# Reading a minibinder's interface with a VapC45 PIN-like protein

The starting design is a 72-residue minibinder that rests its second and third helices, along with an acidic tail, against a VapC45 PIN-like domain-containing protein from Actinomycetes.

Target sequence: MPPIDPQSLRFFVDETSLGVGRALALLRRDVIHTNHRLIPEVPLGTLDDDWIPKVAARDLVVITRDKRIRTKHAKAMLYAQSGLRVFWLAGKKDLSNWETMCLLTRRWNDIEREIKERGPGPWFMAINEAKLSDMRIRFQGLS

Starting binder sequence: DAEFEAELENLTEDEAYALFRRLGIRIRRAKRRIQRARDRGEVDPDAQAEVNRAKRQLRRQLRRYMGPDDDD

The two are predicted to dock like this:
């Protein structure tokens, strides 16, 4: 197989979904993940404060299961100020890697459309079995 | 300051999300200005101040509307 051109990379799957990330990278030449050879600056165990700026610098779209971006101030700050474009895997927490791959395969055209339509970050979208939807920061005390 | 605090009052969910996104965009733009100056061997004090201001405003919004920094 020809070598992957690093300039053709489009997606990064973080450590929360490493099995899915590895599977996607076998099937698509534009996906990398934590500990992938083409992003050596993000080995296993790299903290969010460290990997998020590095992934943002490569202009990669993030796929993650990390719910804390909805509820933790520090996470919301970090994602917003880095300008990341994020798809959150919003399925039940017991979805298998297989079920998640089926979901991503079924929704991939929707993912591509949203990337094109939304343009630059920061933004977040939930991926679920029915549709893609905005992943809202959980705000309290609103009318 | 007082203008920002007034902006925080009576936000709908859509308005709160839009503000969150605008603050993120402001931070990114200011950081790009800082990097461009750094590439020229320079500093951009106005961009540094803008990063600091936009971060304070974003932190204020999150503190007001996300509650304590734990899993609620």
């Amino acid at each position: 197989m020809p070598p992957i051109d690093p300039q053709s990379l489009r997606f990064f799957v973080d450590e929360t979904s490493l099995g899915v990330g590895r599977a996607l990278a076998l099937l698509r030449r534009d996906v990398i993940h934590t500990n992938h050879r083409l992003i050596p600056e993000v080995p296993l165990g790299t903290l969010d404060d460290d990997w998020i700026p590095k992934v943002a610098a490569r202009d990669l779209v993030v796929i993650t299961r990390d719910k804390r971006i909805r509820t933790k101030h520090a996470k919301a700050m970090l994602y917003a100020q880095s300008g990341l474009r994020v798809f959150w895997l919003a399925g039940k927490k017991d979805l298998s890697n297989w079920e998640t791959m089926c979901l991503l395969t079924r929704r991939w055209n929707d993912i591509e459309r949203e990337i094109k339509e939304r343009g630059p970050g920061p933004w977040f979208m939930a991926i679920n079995e029915a549709k893609l939807s905005d992943m809202r920061i959980r705000f309290q005390g609103l009318s | 300051d007082a203008e920002f605090e007034a902006e925080l009052e009576n936000l709908t969910e859509d308005e709160a999300y839009a503000l969150f996104r605008r603050l993120g965009i402001r931070i990114r733009r200011a950081k790009r200005r800082i990097q461009r100056a750094r590439d020229r061997g320079e500093v951009d004090p106005d961009a540094q101040a803008e990063v600091n201001r936009a971060k304070r405003q974003l932190r204020r919004q999150l503190r007001r509307y996300m509650g304590p920094d734990d899993d609620d």

On binder helix 2, Phe20 sits among the target's Ala76, Ala80, Phe124, Ile137 and Phe139, while Arg21 hydrogen-bonds to the target backbone. From helix 3, Leu58, Leu62 and Met66 lie along the target helix bearing His73 and Met77. In the tail, Asp71 forms a salt bridge with the target's Lys72. All structures and effects on binding described here come from computation, not from experiment.

Each step edits the best binder so far, called the incumbent.

## The two binder helices and the start of the tail

What does R29A, which trims an arginine on helix 2, do to the design? It is predicted to be tolerated, and the starting design remains the incumbent. Neither arginine nor alanine keeps up any contact with the target here, so the lost charge probably matters little to the interface.

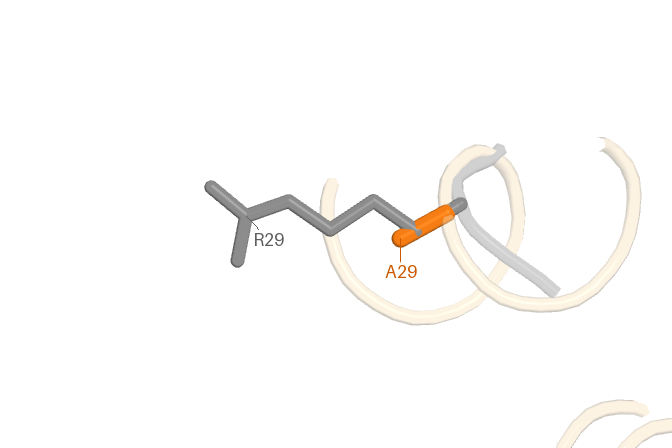
The R29A site, with the old side chain in gray and the new in orange; target residues, blue in close-ups, are too distant to appear. In every panel, a dashed line is a polar contact in that particular model; the text goes by what most predictions agree on, which may be fewer bonds.

How does Y65K, near the end of helix 3, fare? The modelled interface deteriorates. Binder Tyr65 lies against the target's Phe139 and Leu142, and its backbone hydrogen-bonds to that of Gln140. With lysine, the binder cannot be placed reliably. A backbone bond needs no particular side chain, so the likelier cost is the ring's packing, with nothing added to replace it.

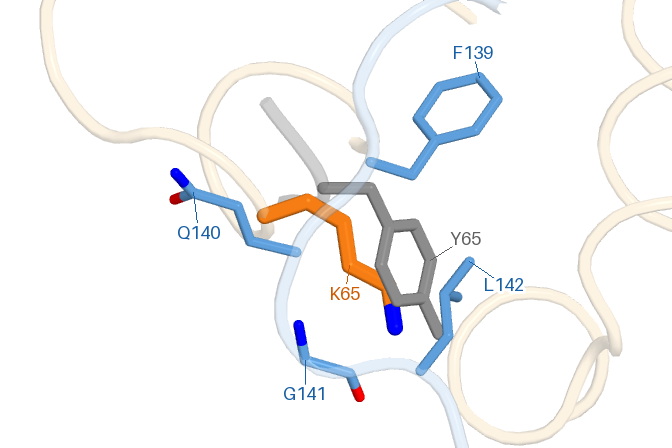
Y65K laid onto the earlier pose, beside target Phe139, Gln140 and Leu142.

What comes of E13F, which trades an acid for an aromatic ring on helix 2? The modelled interface holds about level, and the edit is not kept. Phe13 retains the glutamate's contact with target Leu142 and adds Phe139, while binder Tyr17 and Arg21 gain packing on Trp123 and Pro122, respectively. However, binder Phe20 leaves Ala76 and Ile137, and Met66 leaves Thr71. The gains and losses may cancel.

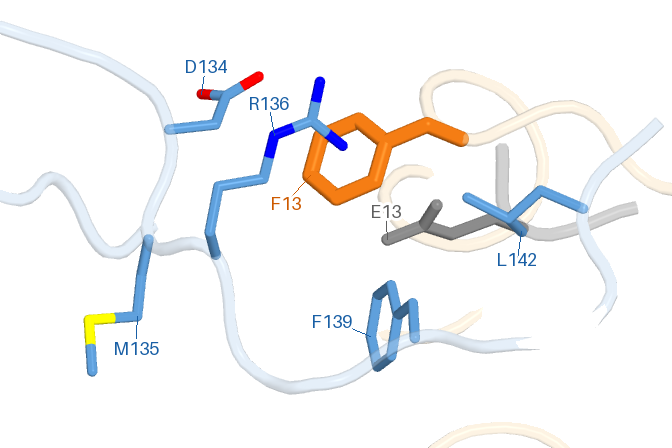
E13F with target Arg136, Phe139 and Leu142.

And if R21E reverses a charge on the same helix? That is predicted to be damaging. Binder Arg21 hydrogen-bonds to the backbone of target Pro122, and the glutamate variant has no well-defined placement. Arginine can donate a hydrogen bond to a backbone carbonyl, whereas glutamate is shorter and normally only accepts, which plausibly explains the result.

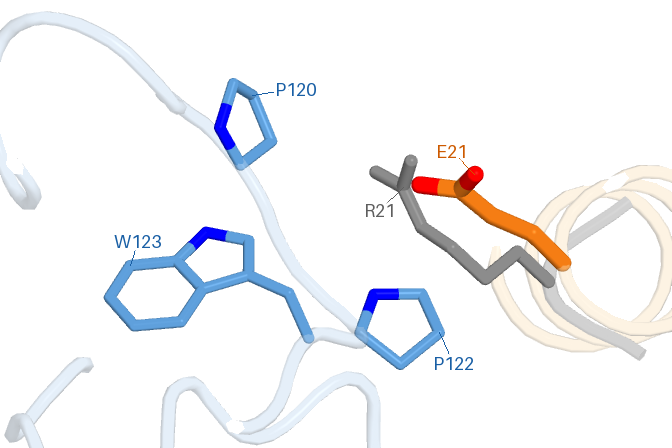
R21E superimposed on the earlier pose, near target Pro120, Pro122 and Trp123.

What happens when K55V + M66T + D70Q alters helix 3 and the tail together? The modelled interface deteriorates, and the binder's position becomes uncertain. In the incumbent, Lys55 leans on target Met77, Asp70 only grazes Thr71, and Met66 reaches Thr71, Lys72, His73, Ala76, Ile137 and Phe139. A short, polar threonine seems unlikely to fill the methionine's space, though the three effects cannot be separated.

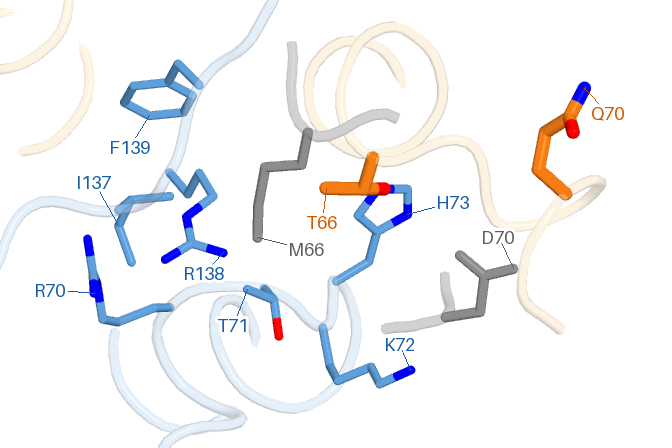
M66T and D70Q on the earlier pose, with target Thr71, His73, Ile137 and Phe139.

How does the same region respond to L62G + Y65S + P68R? This combination is predicted to be damaging and yields no dependable pose. Binder Leu62 covers the target's His73, Ala76 and Met77, Tyr65 covers Phe139 and Leu142, and Pro68 brushes His73. Glycine and serine remove much nonpolar surface, and glycine also tends to loosen helices, but no single edit can be blamed.

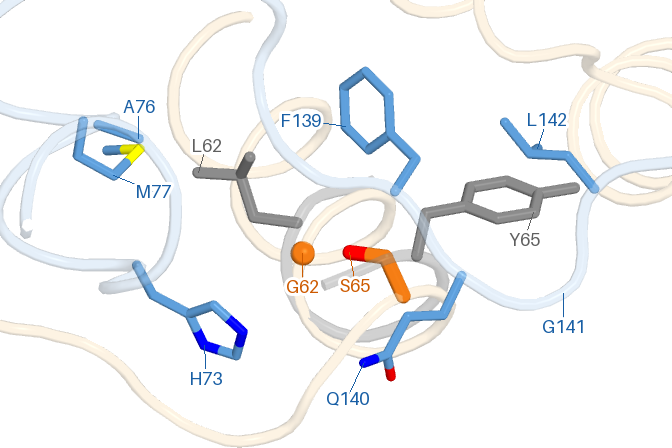
L62G and Y65S overlaid on the earlier pose, with target His73, Met77, Phe139 and Leu142.

## The nonpolar patch around target Ile137

What follows when F20M exchanges a rigid ring on helix 2 for a flexible chain? The modelled interface improves, and this variant becomes the incumbent. Met20 keeps the contacts with target Ala80, Phe124 and Ile137 but gives up Ala76 and Phe139. Meanwhile, binder Leu58 gains Ala80 and Gln81, and Arg63 reaches His73. The slimmer side chain may let helix 3 settle better, so an edit is worth judging by its neighbours' contacts as well as its own.

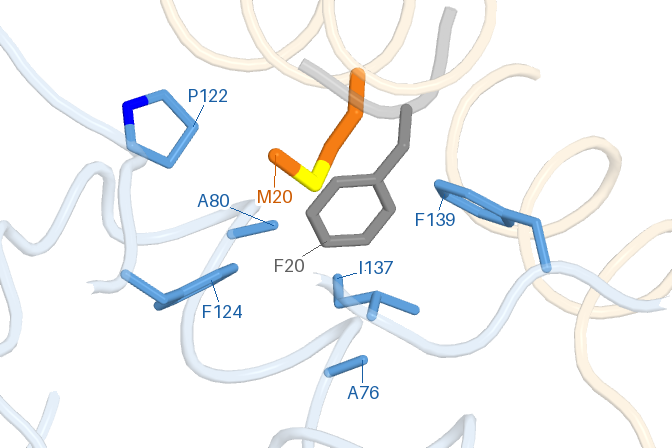
F20M among target Ala76, Ala80, Phe124, Ile137 and Phe139.

With Met20 in place, what does E13F do? It is predicted to be strongly advantageous and joins F20M in the incumbent. Glu13 here only skims the target, whereas Phe13 packs against Arg136, Phe139 and Ser143. Binder Tyr17 gains target Asp134, Arg21 gains Trp123, and the Met66 backbone hydrogen-bonds to Gln140. The salt bridge from binder Asp14 to Arg136 disappears, as does Met20's contact with Ala80. Since E13F makes little difference alongside Phe20, its value appears to depend on position 20.

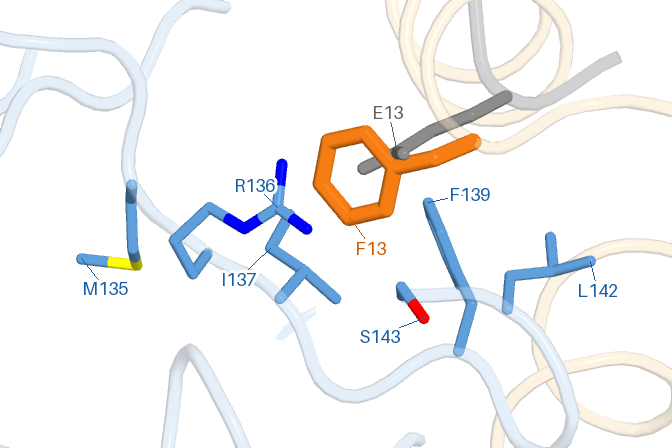
E13F beside target Arg136, Ile137, Phe139 and Ser143.

## Around target Met77, Phe139 and Gln81

What is the effect of K55M, which keeps a long side chain on helix 3 but removes its charge? The modelled interface deteriorates sharply, leaving no trustworthy placement. Binder Lys55 rests on target Met77, a partner that ought to suit methionine too. The contacts do not explain this result.

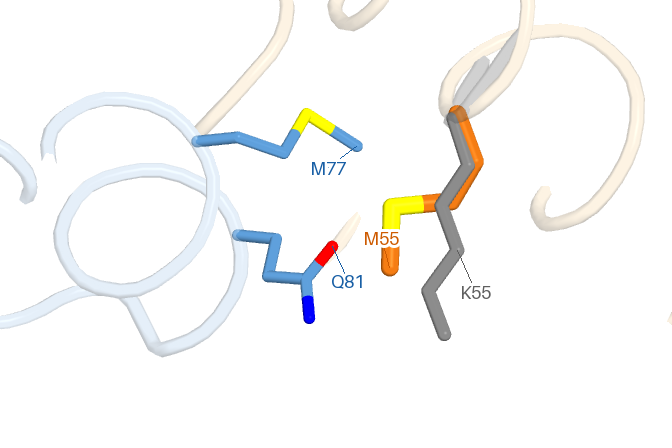
K55M laid onto the earlier pose, near target Met77 and Gln81.

How does Y65K behave in a binder carrying Phe13 and Met20? Here it is predicted to be severely damaging. The incumbent's Tyr65 still meets target Phe139 and Leu142 and pairs with the Gln140 backbone, and the lysine variant again lacks a settled pose. The edits on helix 2 apparently cannot make up for the missing ring.

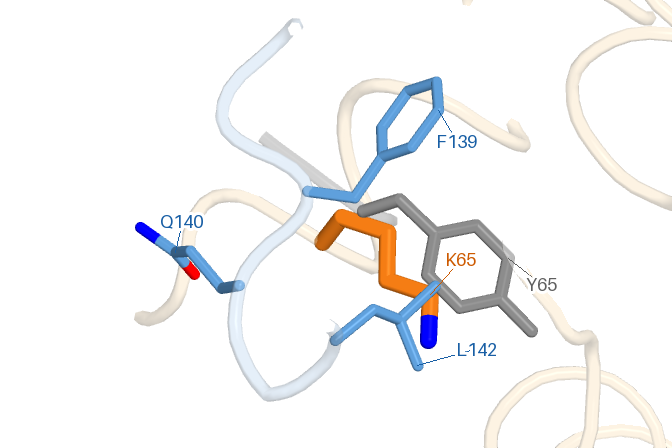
Y65K on the earlier pose, with target Phe139, Gln140 and Leu142.

What about K31Q, which puts a neutral amide on helix 2? The modelled interface deteriorates greatly. Binder Lys31 hydrogen-bonds to the backbone of target Gln81, which Gln31 hardly reaches. Elsewhere, binder Asp72 loses a hydrogen bond to His73, although Phe13 gains Leu142. Glutamine can also donate hydrogen bonds, so lysine's length or charge is probably what counts.

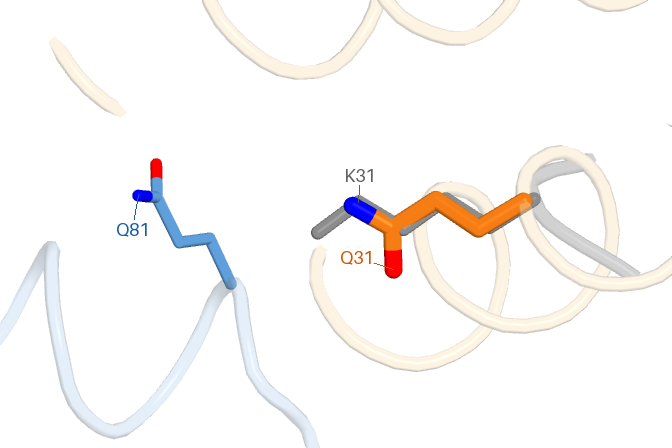
K31Q next to target Gln81.

## The tail and the target's strands

Where does Y17H + M66E + D69S, spread over helix 2, helix 3 and the tail, lead? The set is predicted to be highly damaging, with no clear docking arrangement. Binder Tyr17 hydrogen-bonds to the backbone of target Phe124, and Asp69 to the backbone of His73 and Ala74. Both polar links are put at risk, while Glu66 would bring a charge into the partly nonpolar site that Met66 fills. Any of these could contribute.

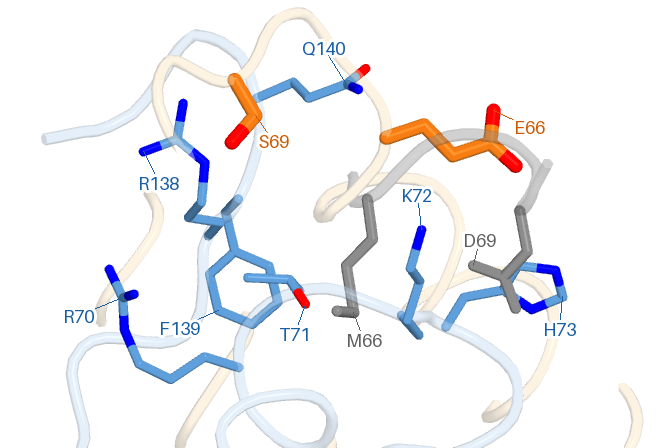
M66E and D69S superimposed on the earlier pose, with target Thr71, Lys72, His73 and Phe139.

What does D72E, lengthening the binder's terminal side chain, change? It is predicted to be tolerated, without displacing the incumbent. Both acids hydrogen-bond to target His73 and pack against it, which suggests that the tail can accommodate an extra methylene group.

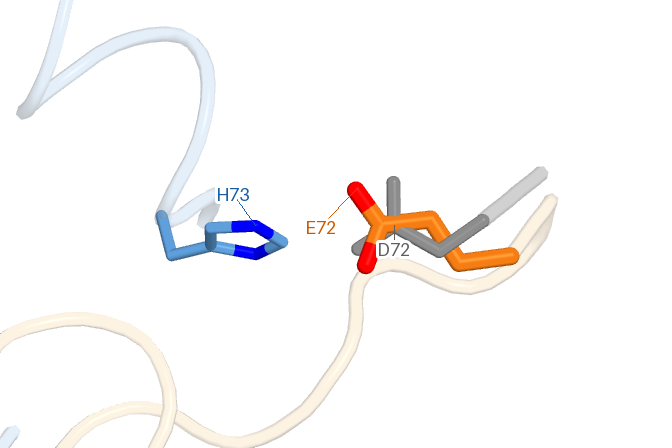
D72E beside target His73.

How do the helices take A16K + R21F + K55L? A large deterioration of the modelled interface follows, and the pose becomes unreliable. Binder Ala16 sits against target Phe139, where lysine may be too bulky. Phenylalanine cannot reproduce Arg21's hydrogen bond to Pro122, even if it might pack on Trp123 as the arginine does. Leucine replaces Lys55 beside target Met77, a binder position already sensitive to methionine. Each edit's share is unknown.

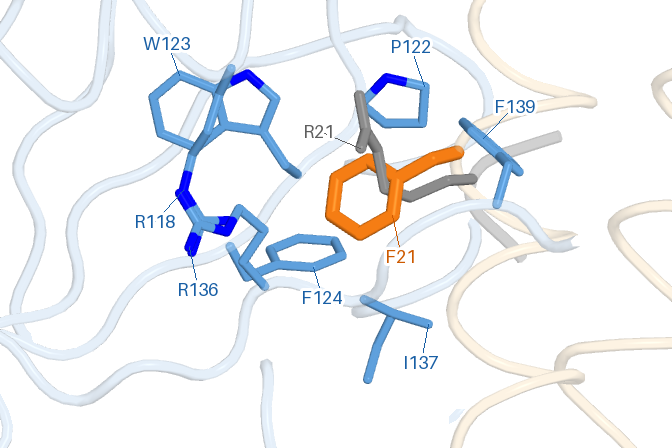
R21F with target Arg118, Pro122, Trp123 and Phe124.

What does Y17M do by itself on helix 2? The edit is predicted to be very damaging, and the binder no longer has a well-defined seat. Tyr17 both packs against target Asp134 and Ile137 and hydrogen-bonds to the Phe124 backbone. Methionine offers nonpolar bulk but neither a flat ring nor a hydroxyl, so this site probably depends on one or both.

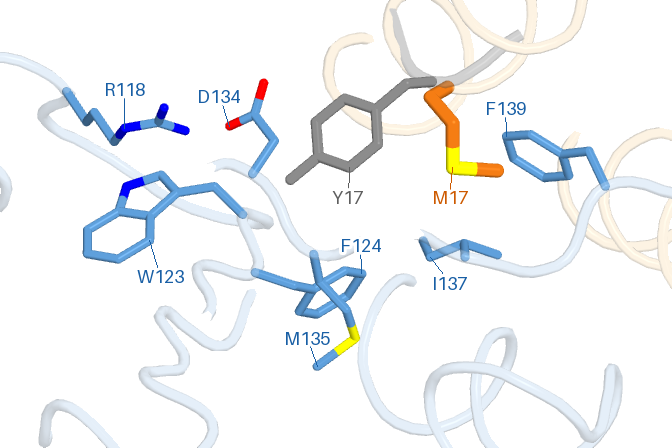
Y17M overlaid on the earlier pose, among target Phe124, Asp134 and Ile137.

## Helix 3 beside target Phe139

What results from V51L + Q61M + Y65K, all on helix 3? The modelled interface improves, and all three edits enter the incumbent. Position 51 makes no lasting target contact with either side chain. Met61 packs against target Phe139, which Gln61 scarcely meets. Lys65 keeps Phe139 and the backbone bond to Gln140 but lacks the tyrosine's contact with Leu142.

Elsewhere, binder Phe13 gains target Ile137, Lys55 leaves Met77, and Arg21 hydrogen-bonds to the Arg118 backbone, although this brings two positive charges close. Because Y65K alone is predicted to be damaging, its companions apparently compensate. Met61 may supply the packing that the ring gives up, but no variant separates its effect from that of Leu51.

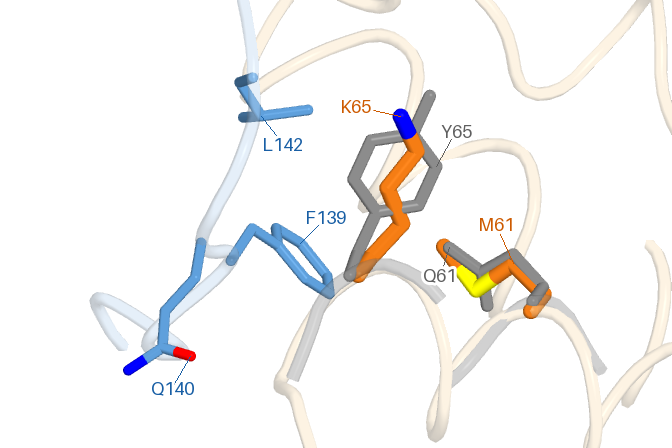
Q61M and Y65K with target Phe139, Gln140 and Leu142.

## What the target's surface favors

The best design overall carries E13F + F20M + V51L + Q61M + Y65K. Its modelled interface is confidently placed and greatly improved over the start.

Its sequence is: DAEFEAELENLTFDEAYALMRRLGIRIRRAKRRIQRARDRGEVDPDAQAELNRAKRQLRRMLRRKMGPDDDD

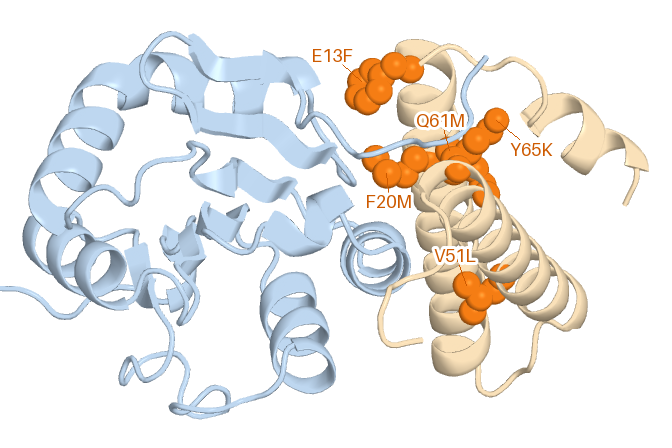
The whole final complex, with the target pale blue, the binder pale orange and the side chains that differ from the start as orange spheres.

The predictions favor nonpolar cover over the target's Phe124, Ile137 and Phe139. On binder helix 2, that means a flexible methionine at 20 together with phenylalanine at 13, and probably a small residue at 16. On helix 3, Leu58, Leu62 and Met66 cover the target helix bearing His73 and Met77, though none is tested alone. Position 65 pairs with the target's Gln140 backbone and needs nonpolar packing at or near it: tyrosine serves, while lysine is favored only in the company of Leu51 and Met61.

Around this core, the predictions favor binder side chains that hydrogen-bond to the target backbone: Tyr17 to Phe124, Arg21 to Pro122 and Lys31 to Gln81. An acidic tail complements the target's Lys72 and His73, with either aspartate or glutamate at binder position 72.

They argue against removing those hydrogen-bond donors, against replacing Tyr65 with lysine alone and, less certainly, against shrinking or charging the nonpolar face of helix 3. They also favor keeping binder Lys55, for reasons its contacts do not reveal.